# Designing a nanobody against a predicted bacterial phosphoribosyltransferase

The target, a predicted phosphoribosyltransferase from bacteria: MSWKRSARGDFQRAETVRLPYTDRTEAGRVLAERLVPLDLAGAAVLALPRGGVPVGYEVARRLGSRLDVLVTRKIGYPPQPELGVGAIAEGGSPVFDGALLARLGLREDDLADTVAAERAELDRRVAAYRGGRPLPEVAGRAVIVVDDGLATGGTARAAVRAMRERGPSRLVLAVPVGAAETVHALEAEVDDIVVPAAPWEFRAVGQWYRDFEQLTDADVRAWLERAARGTDGGPGGGPGGGAGGGPDGAADGGGGPV

The starting nanobody, numbered sequentially along its chain: EVQLVESGGGLVQPGGSLRLSCAASGRTDLTYRMGWYRQAPGKGRELVAGISVGSGFTGYADSVKGRFTISRDNAKNTLYLQMNSLRPEDTAVYYCAFLLYPSRIQTGSDYDYWGQGTLVTVSS

Co-folded model of the target and the binder:
């Protein structure tokens, strides 16, 4: 058996996918069609909130699968909190970017207080999105982890590792767009990775969407409630805000991971 | 802040080789990706080759694939571009660029720091 470790890649255009996507709904429909051939009937679709939820809704609807959230939190570098040095997902242990920590002169233990705070916030968000509902049973089932995109991939990595620990029969990571390097790095952590577009020049998830509205907790609950009823994929506008109706509650702005 | 200084440009005949260097100084601890861009007269700046700091993952433009090789020396904090089998259409000012960790909002260039450029002329 011959194996070469090569960090080579080609700059790619999305030959079968037009970028930018109009919005997360279109992106989710494109992603769902790429998942059909994998024959994942009966899978649990776990969307990373908030931005992954409209994408996951379209996937779940197309596949006839149950939709729920898998809550994740970024672990920020304390002097500069928007710089993620790790992540946690419900049901899992913290995952750190070891190379970044080394460059910052940090050990994992240095982040213990930050991790504890993020675990507490994670628990609060789980309650906010699911009420008292438990995380779906995944042992022996196919699981599809969905987000709106992969920039550095920290929260996705935490999510797939947490799900691996729960014994799914098949673990799939699916996003409409992801940085080519990040997609390559995550291939080894899942059974399947489905990414319709993997551009090299990738700065932020939102650059790949014409409309990248900021989602609220109410939006997330509305999408989950809609999915639970088994109703249609929505009227085509944004969720949670009623596109043609009231001015209140309309989602706007960016919301992707960084 | 990061300062980038390119070197190694010059005049070369078609079929020849050049090696570009980009020496980086300053605060490079958050560098995520490095790349070489070029700009020919009357054209926009185009990405030629890129390399990721963590994984060493590389990418190349189709027009240079198989002829150019990007590499870095971690100890010297230096980025290289080995250019072989040069053609007249490779004539351009070559820039190195460093990208710090991705941000959520993109404004302007895809890279945070740029060098001043080094001219490569491949005589026709």
């Amino acid at each position: 058996m011959s194996w070469k470790r090569s960090a080579r890649g080609d700059f790619q255009r999305a030959e079968t996918v037009r970028l930018p996507y109009t919005d997360r709904t279109e992106a989710g429909r494109v992603l769902a069609e790429r998942l059909v051939p994998l024959d994942l009937a009966g899978a649990a679709v776990l969307a990373l909130p908030r931005g992954g939820v409209p994408v996951g809704y379209e996937v779940a609807r197309r596949l006839g699968s149950r939709l729920d959230v898998l809550v994740t939190r970024k672990i920020g570098y304390p002097p500069q909190p928007e710089l993620g040095v790790g992540a946690i997902a419900e049901g899992g242990s913290p995952v750190f970017d070891g190379a970044l920590l080394a460059r910052l002169g940090l050990r994992e233990d240095d982040l213990a207080d930050t991790v504890a705070a993020e675990r507490a916030e994670l628990d609060r968000r789980v309650a906010a999105y699911r009420g008292g509902r438990p995380l779906p049973e995944v042992a022996g089932r196919a699981v599809i982890v969905v987000d709106d995109g992969l920039a550095t991939g920290g929260t996705a990595r935490a999510a797939v590792r947490a799900m691996r620990e729960r014994g799914p029969s098949r673990l799939v990571l699916a996003v409409p767009v992801g940085a080519a390097e990040t997609v390559h790095a995550l291939e080894a952590e899942v059974d399947d990775i489905v990414v319709p577009a993997a551009p090299w020049e990738f700065r932020a998830v939102g650059q790949w969407y014409r409309d990248f509205e900021q989602l609220t907790d109410a939006d997330v609950r509305a999408w989950l409630e809609r999915a639970a009823r088994g109703t249609d994929g929505g009227p085509g506008g944004g969720p949670g805000g009623g596109a043609g109706g009231g001015p209140d509650g309309a989602a706007d702005g960016g919301g992707g991971p960084v | 802040e990061v300062q980038l200084v390119e070197s190694g440009g010059g005049l070369v005949q078609p079929g020849g080789s050049l090696r570009l260097s980009c020496a980086a100084s300053g605060r490079t601890d958050l560098t995520y990706r490095m790349g070489w861009y070029r700009q020919a007269p009357g054209k926009g700046r185009e990405l030629v080759a890129g390399i990721s700091v963590g994984s060493g993952f590389t990418g190349y433009a189709d027009s240079v694939k198989g002829r150019f090789t990007i590499s870095r020396d971690n100890a010297k904090n230096t980025l290289y571009l080995q250019m072989n089998s040069l053609r007249p259409e490779d004539t351009a000012v070559y820039y190195c660029a460093f990208l710090l960790y991705p941000s959520r909002i993109q404004t302007g260039s895809d890279y945070d720091y740029w060098g001043q450029g080094t001219l490569v002329t491949v005589s026709s």

All structures and outcomes here come from computation, and none was measured in the laboratory.

## 1. Ser55 to Asn and Thr58 to Val

Problem: In the binder's CDR2, Ser55 hydrogen-bonds to target Glu181, and Thr58 grazes target Gly9 and Trp200. What happens when they become Asn and Val?

Solution: Predicted affinity is about the same, so the parent sequence stays. Asn55 bonds to the backbone of target Glu181, but the pose shifts, parting binder Leu47 from target Phe11 and binder Tyr101 from target Thr152. One polar contact may be standing in for another.

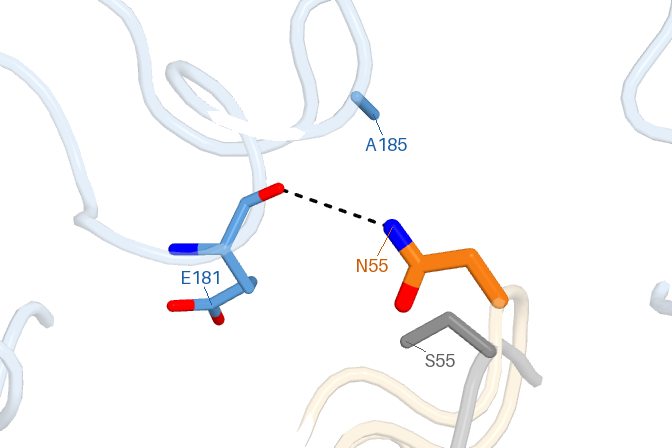
Ser55 to Asn, with the old side chain gray, the new one orange, and target Glu181 and Ala185 blue. The close-ups each come from a single predicted structure, whose polar contacts are dashed; a bond that most other predictions lack is treated as absent in the text.

## 2. Ser55 to Trp

Problem: Can a large aromatic Trp replace binder Ser55 and its hydrogen bond to target Glu181?

Solution: The modelled interaction gets weaker, and the mutation is dropped. No reliable pose emerges, so we can only infer that a small polar residue suits this spot better.

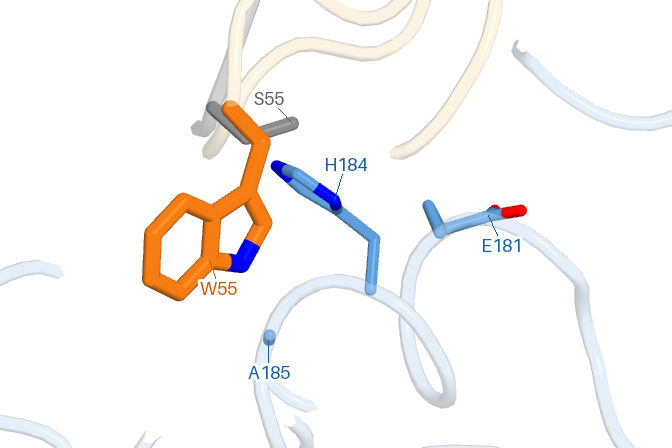
Ser55 to Trp beside target Glu181, His184 and Ala185.

## 3. Gly108 to Glu

Problem: Gly108, in the binder's CDR3, has no lasting contact with the target. What does an acidic Glu do here?

Solution: The variant ties with the parent sequence by the score and is not kept. Glu108 rests against target Arg203, but proximity to an opposite charge apparently adds little.

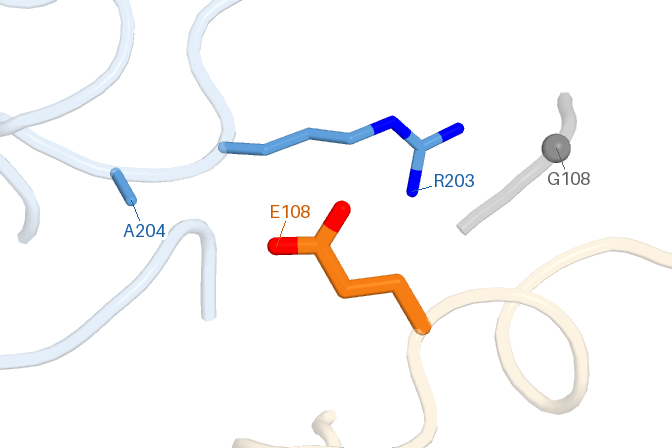
Gly108 to Glu near target Arg203 and Ala204, with the old binder laid onto the new pose.

## 4. Leu30 to Ile

Problem: Leu30, in the binder's CDR1, lies against target Leu83. Does changing to its isomer Ile matter?

Solution: Predicted affinity hardly moves, and Leu stays. Ile30 meets the same leucine, although the pose shifts and binder Leu47 leaves target Phe11. Either hydrophobic shape seems adequate.

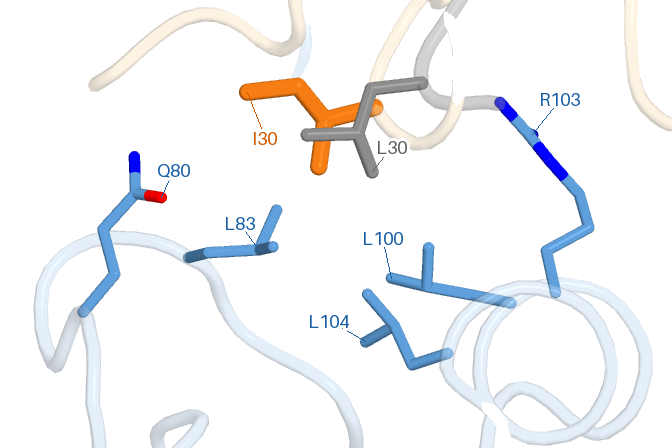
Leu30 to Ile among target Gln80, Leu83, Leu100, Arg103 and Leu104.

## 5. Ser109 to Gly

Problem: Binder Ser109, in CDR3, brushes target Arg203. What follows when Gly removes its side chain?

Solution: The modelled interaction is essentially unchanged, and the parent sequence stands. Gly109 has no stable contact, suggesting that the hydroxyl contributes little. Elsewhere, binder Asp29 gains a backbone hydrogen bond to target Arg103, and binder Phe57 meets target Trp3.

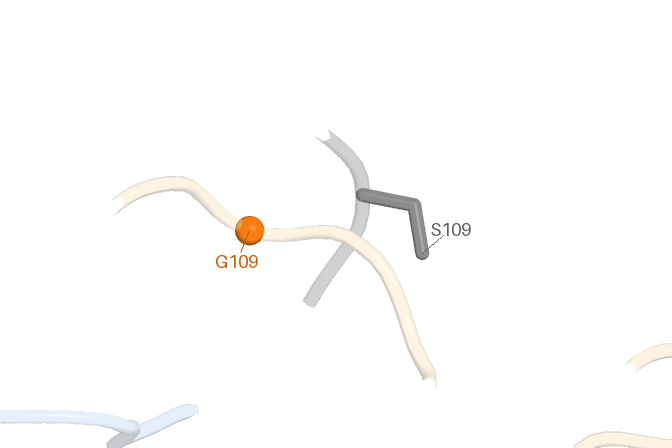
Ser109 to Gly, with the old binder laid onto the new pose and no target residue near enough to draw.

## 6. Tyr32 to His

Problem: Binder Tyr32, in CDR1, lightly touches target Ala151, Glu181 and Thr182. How does the smaller ring of His compare?

Solution: The two are level by the score, so Tyr remains. His32 hydrogen-bonds to target Glu181, and the backbone of binder Asp29 to target Arg103. These bonds may only repay the cost of displacing water.

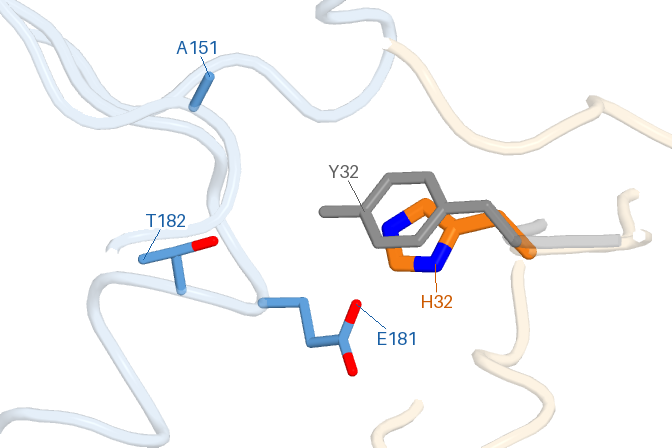
Tyr32 to His beside target Ala151, Glu181 and Thr182.

## 7. Ser109 to Gln

Problem: What if binder Ser109, at the edge of target Arg203, becomes the longer Gln?

Solution: Predicted affinity is similar, and Ser is retained. Gln109 bonds to target Arg203 through its backbone, which needs no particular side chain. That may be why Ser, Gly and Gln fare alike.

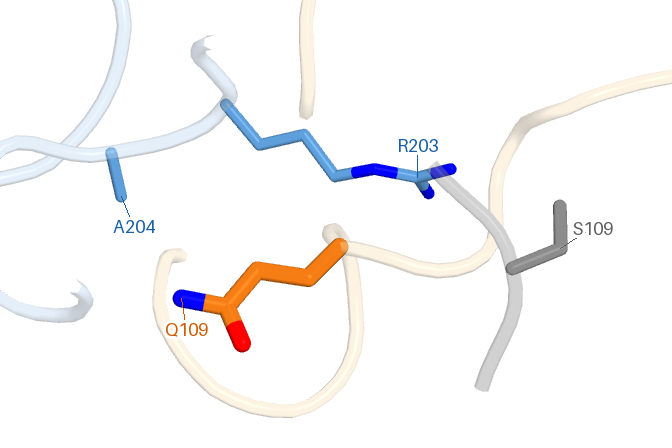
Ser109 to Gln near target Arg203 and Ala204, with the old binder laid onto the new pose.

## 8. Tyr32 to Leu and Ile105 to Met

Problem: Binder Tyr32 skims target Ala151, Glu181 and Thr182, while Ile105 in CDR3 skims target Ala204. How do Leu and Met fare in their places?

Solution: This variant is inferior by the score and is discarded. Its placement is too uncertain for contacts to explain why, and neither mutation can be blamed alone.

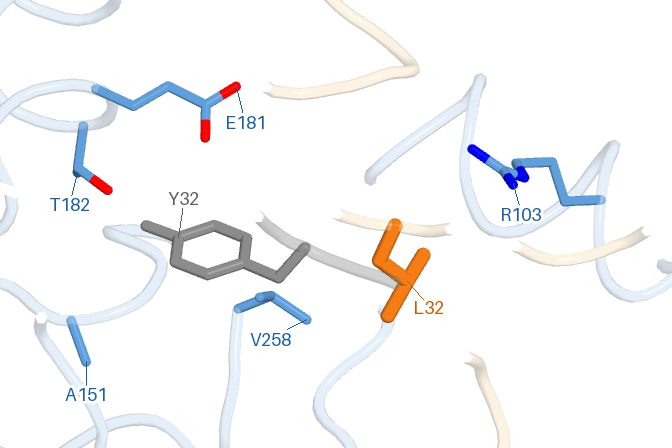
Tyr32 to Leu with target residues including Arg103, Ala151, Glu181 and Thr182.

## 9. Ile51 to Phe

Problem: Binder Ile51, in CDR2, makes marginal contact with target Trp200. What does an aromatic Phe change?

Solution: Predicted affinity is lower, so Ile stays. There is no dependable pose to reveal the cause, though Phe may unsettle CDR2 in this particular sequence.

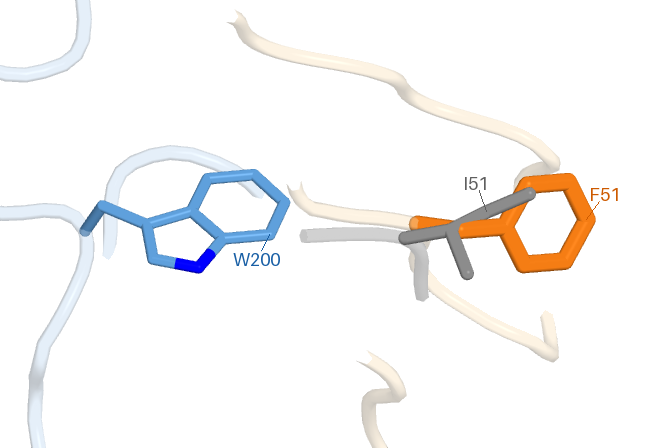
Ile51 to Phe near target Trp200.

## 10. Ser52 to Arg

Problem: Binder Ser52, in CDR2, sits against target Glu181 and hydrogen-bonds to it. What does a positively charged Arg do beside this acid?

Solution: The modelled interaction gets far weaker, and the mutation is rejected. The binder cannot be placed with confidence. Perhaps the long, flexible side chain cannot position its charge usefully.

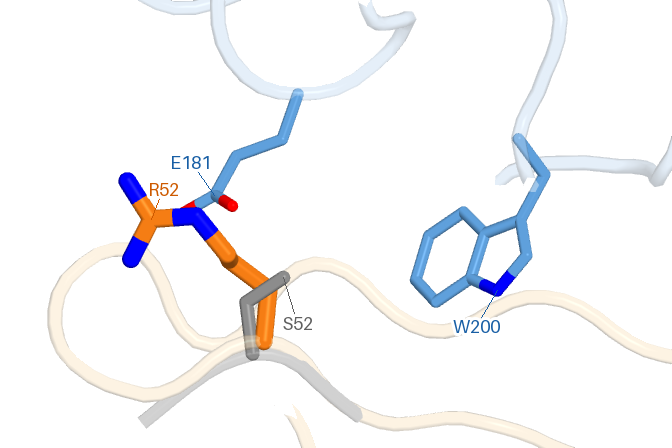
Ser52 to Arg near target Glu181 and Trp200, with the variant laid onto the earlier design's pose.

## 11. Ser52 to Tyr

Problem: Suppose binder Ser52, with its bond to target Glu181, becomes Tyr. How does a hydroxyl carried on a ring compare?

Solution: Predicted affinity is higher, and this variant becomes the parent sequence. Tyr52 lies against target Glu181 and Trp200 and hydrogen-bonds to the latter's backbone, while binder Ser55 gains packing against that glutamate. Binder Arg33 loses its bond to the backbone of target Trp200, and binder Asp112 its salt bridge to target Arg203. A rigid ring that both covers surface and delivers a hydroxyl probably outweighs those losses.

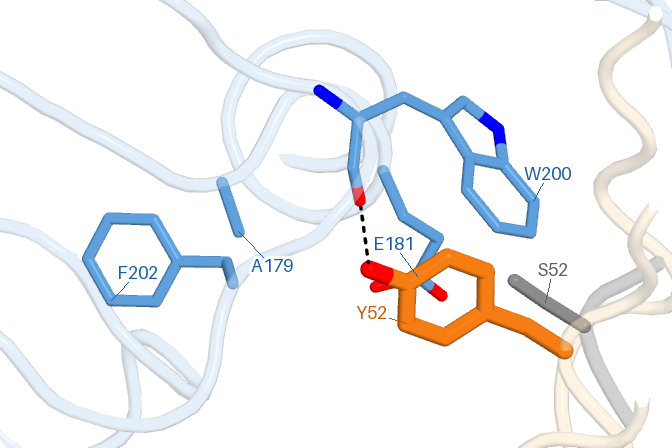
Ser52 to Tyr among target Ala179, Glu181, Trp200 and Phe202.

## 12. Ile51 to Trp and Gly54 to Trp

Problem: In CDR2, binder Ile51 just reaches target Trp200, and Gly54 just reaches target Arg103. What if both become Trp?

Solution: The modelled interaction holds about steady, and neither mutation is kept. Trp51 remains peripheral, Trp54 presses against target Leu100 and Arg103, and binder Asp112 regains its salt bridge. However, binder Thr31 loses its backbone bond to target Arg103, binder Arg72 approaches that like charge, and binder Tyr101 leaves target Leu100. Gains and losses plausibly cancel.

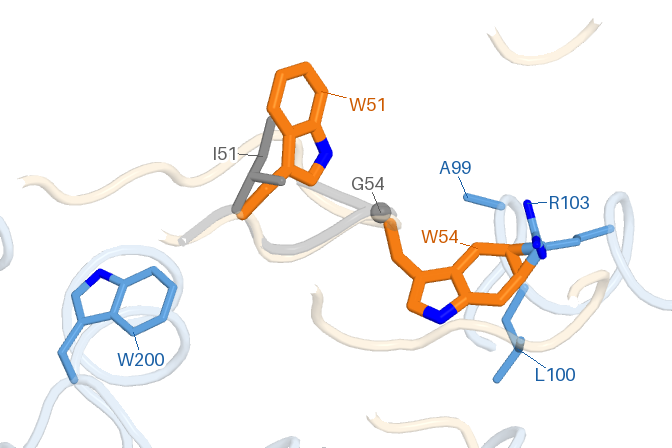
Gly54 to Trp and Ile51 to Trp with target Ala99, Leu100, Arg103 and Trp200.

## 13. Ile105 to Val and Gly108 to Glu

Problem: In CDR3, binder Ile105 grazes target Ala204, and Gly108 has no regular partner. What comes of changing them to Val and Glu?

Solution: The pair is superior by the score, and both mutations join Tyr52 in the parent sequence. The pose shifts, yet neither new residue steadily touches the target, so their contacts do not explain the gain. Glu108 alone made little difference in an earlier parent sequence, but that does not establish Val105 as the cause.

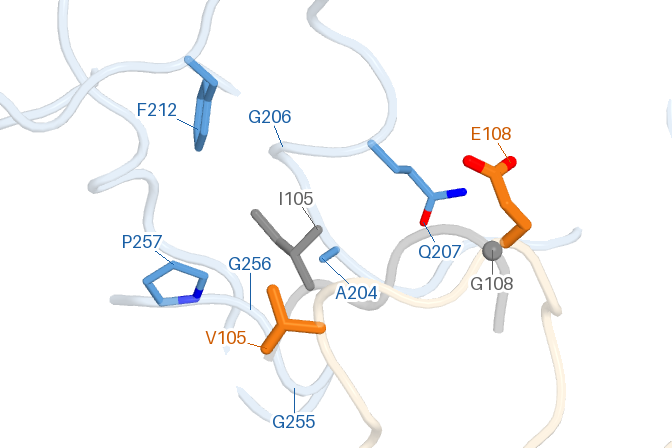
Ile105 to Val and Gly108 to Glu with target residues including Ala204, Gly206, Gln207 and Phe212.

## 14. Thr28 to Phe

Problem: Binder Thr28, in CDR1, makes glancing contact with target Arg103. Does Phe make a difference?

Solution: Predicted affinity stays much the same, and Thr is kept. Phe28 also only brushes the arginine, probably lying too far out to matter. Elsewhere, binder Tyr101 trades target Leu100 for packing and a hydrogen bond with target Gln80, and binder Gln106 meets target Gln207.

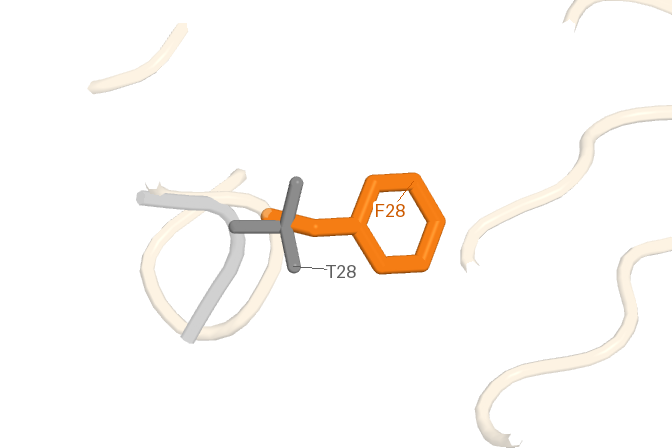
Thr28 to Phe, with no target residue close enough to draw.

## 15. Thr31 to Val

Problem: Binder Thr31, in CDR1, hydrogen-bonds through its backbone to target Arg103. What happens when Val swaps its hydroxyl for a methyl group?

Solution: The modelled interaction gets stronger, and Val31 is carried forward. The backbone bond persists, so the contacts offer no clear explanation. A nonpolar side chain of similar shape may help the loop settle.

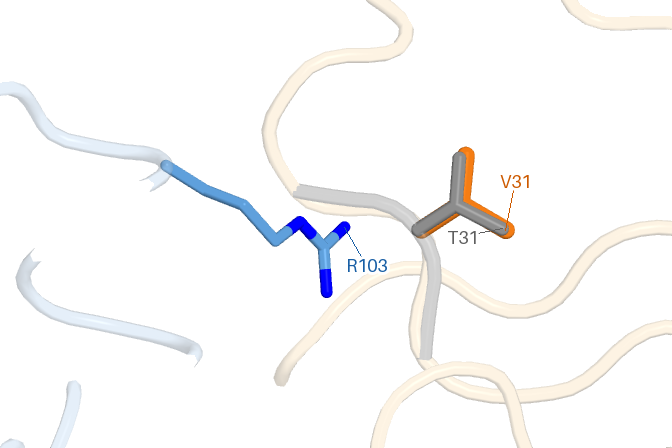
Thr31 to Val beside target Arg103.

## What this target wants from a binder

The best design combines Thr31 to Val, Ser52 to Tyr, Ile105 to Val and Gly108 to Glu. Its predicted affinity is far higher than that of the starting nanobody, and its interface is modelled with moderate confidence.

Final sequence: EVQLVESGGGLVQPGGSLRLSCAASGRTDLVYRMGWYRQAPGKGRELVAGIYVGSGFTGYADSVKGRFTISRDNAKNTLYLQMNSLRPEDTAVYYCAFLLYPSRVQTESDYDYWGQGTLVTVSS

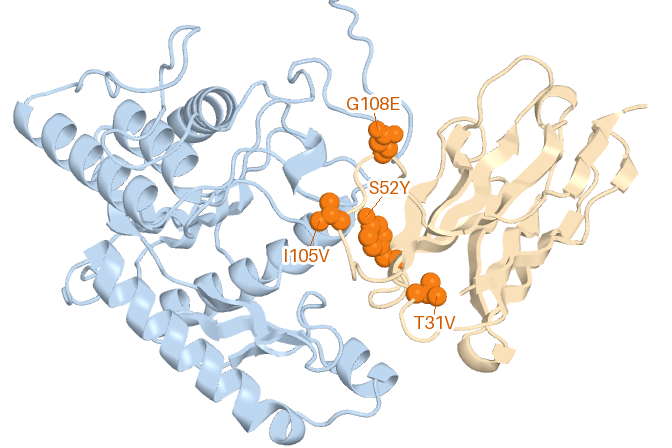
The final complex, with the target pale blue, the binder pale orange and the side chains that differ from the start as orange spheres.

The predictions favor aromatic side chains around target Glu181 and Trp200, supplied by binder Tyr52 and Phe57, with a small polar residue at binder position 55. In CDR1, they favor Val at 31, whose backbone bonds to target Arg103, and accept Leu or Ile at 30. Binder Leu30 and Tyr101 together cover target Leu83, Leu100 and Leu104. In CDR3, Val105 and Glu108 are favored as a pair, for unclear reasons.

Untested positions also carry the modelled interface. Binder Leu47 lies against target Phe11 and Trp200, binder Tyr37 and Tyr111 hydrogen-bond to target Glu201, and binder Lys65 and Asp112 form salt bridges with target Asp10 and Arg203, respectively.

In the binder sequences tried, the predictions disfavor Arg52 most strongly, and also Trp55, Phe51, and Leu32 combined with Met105. Extra contacts at binder positions 32, 108 and 109 bring no predicted gain by themselves.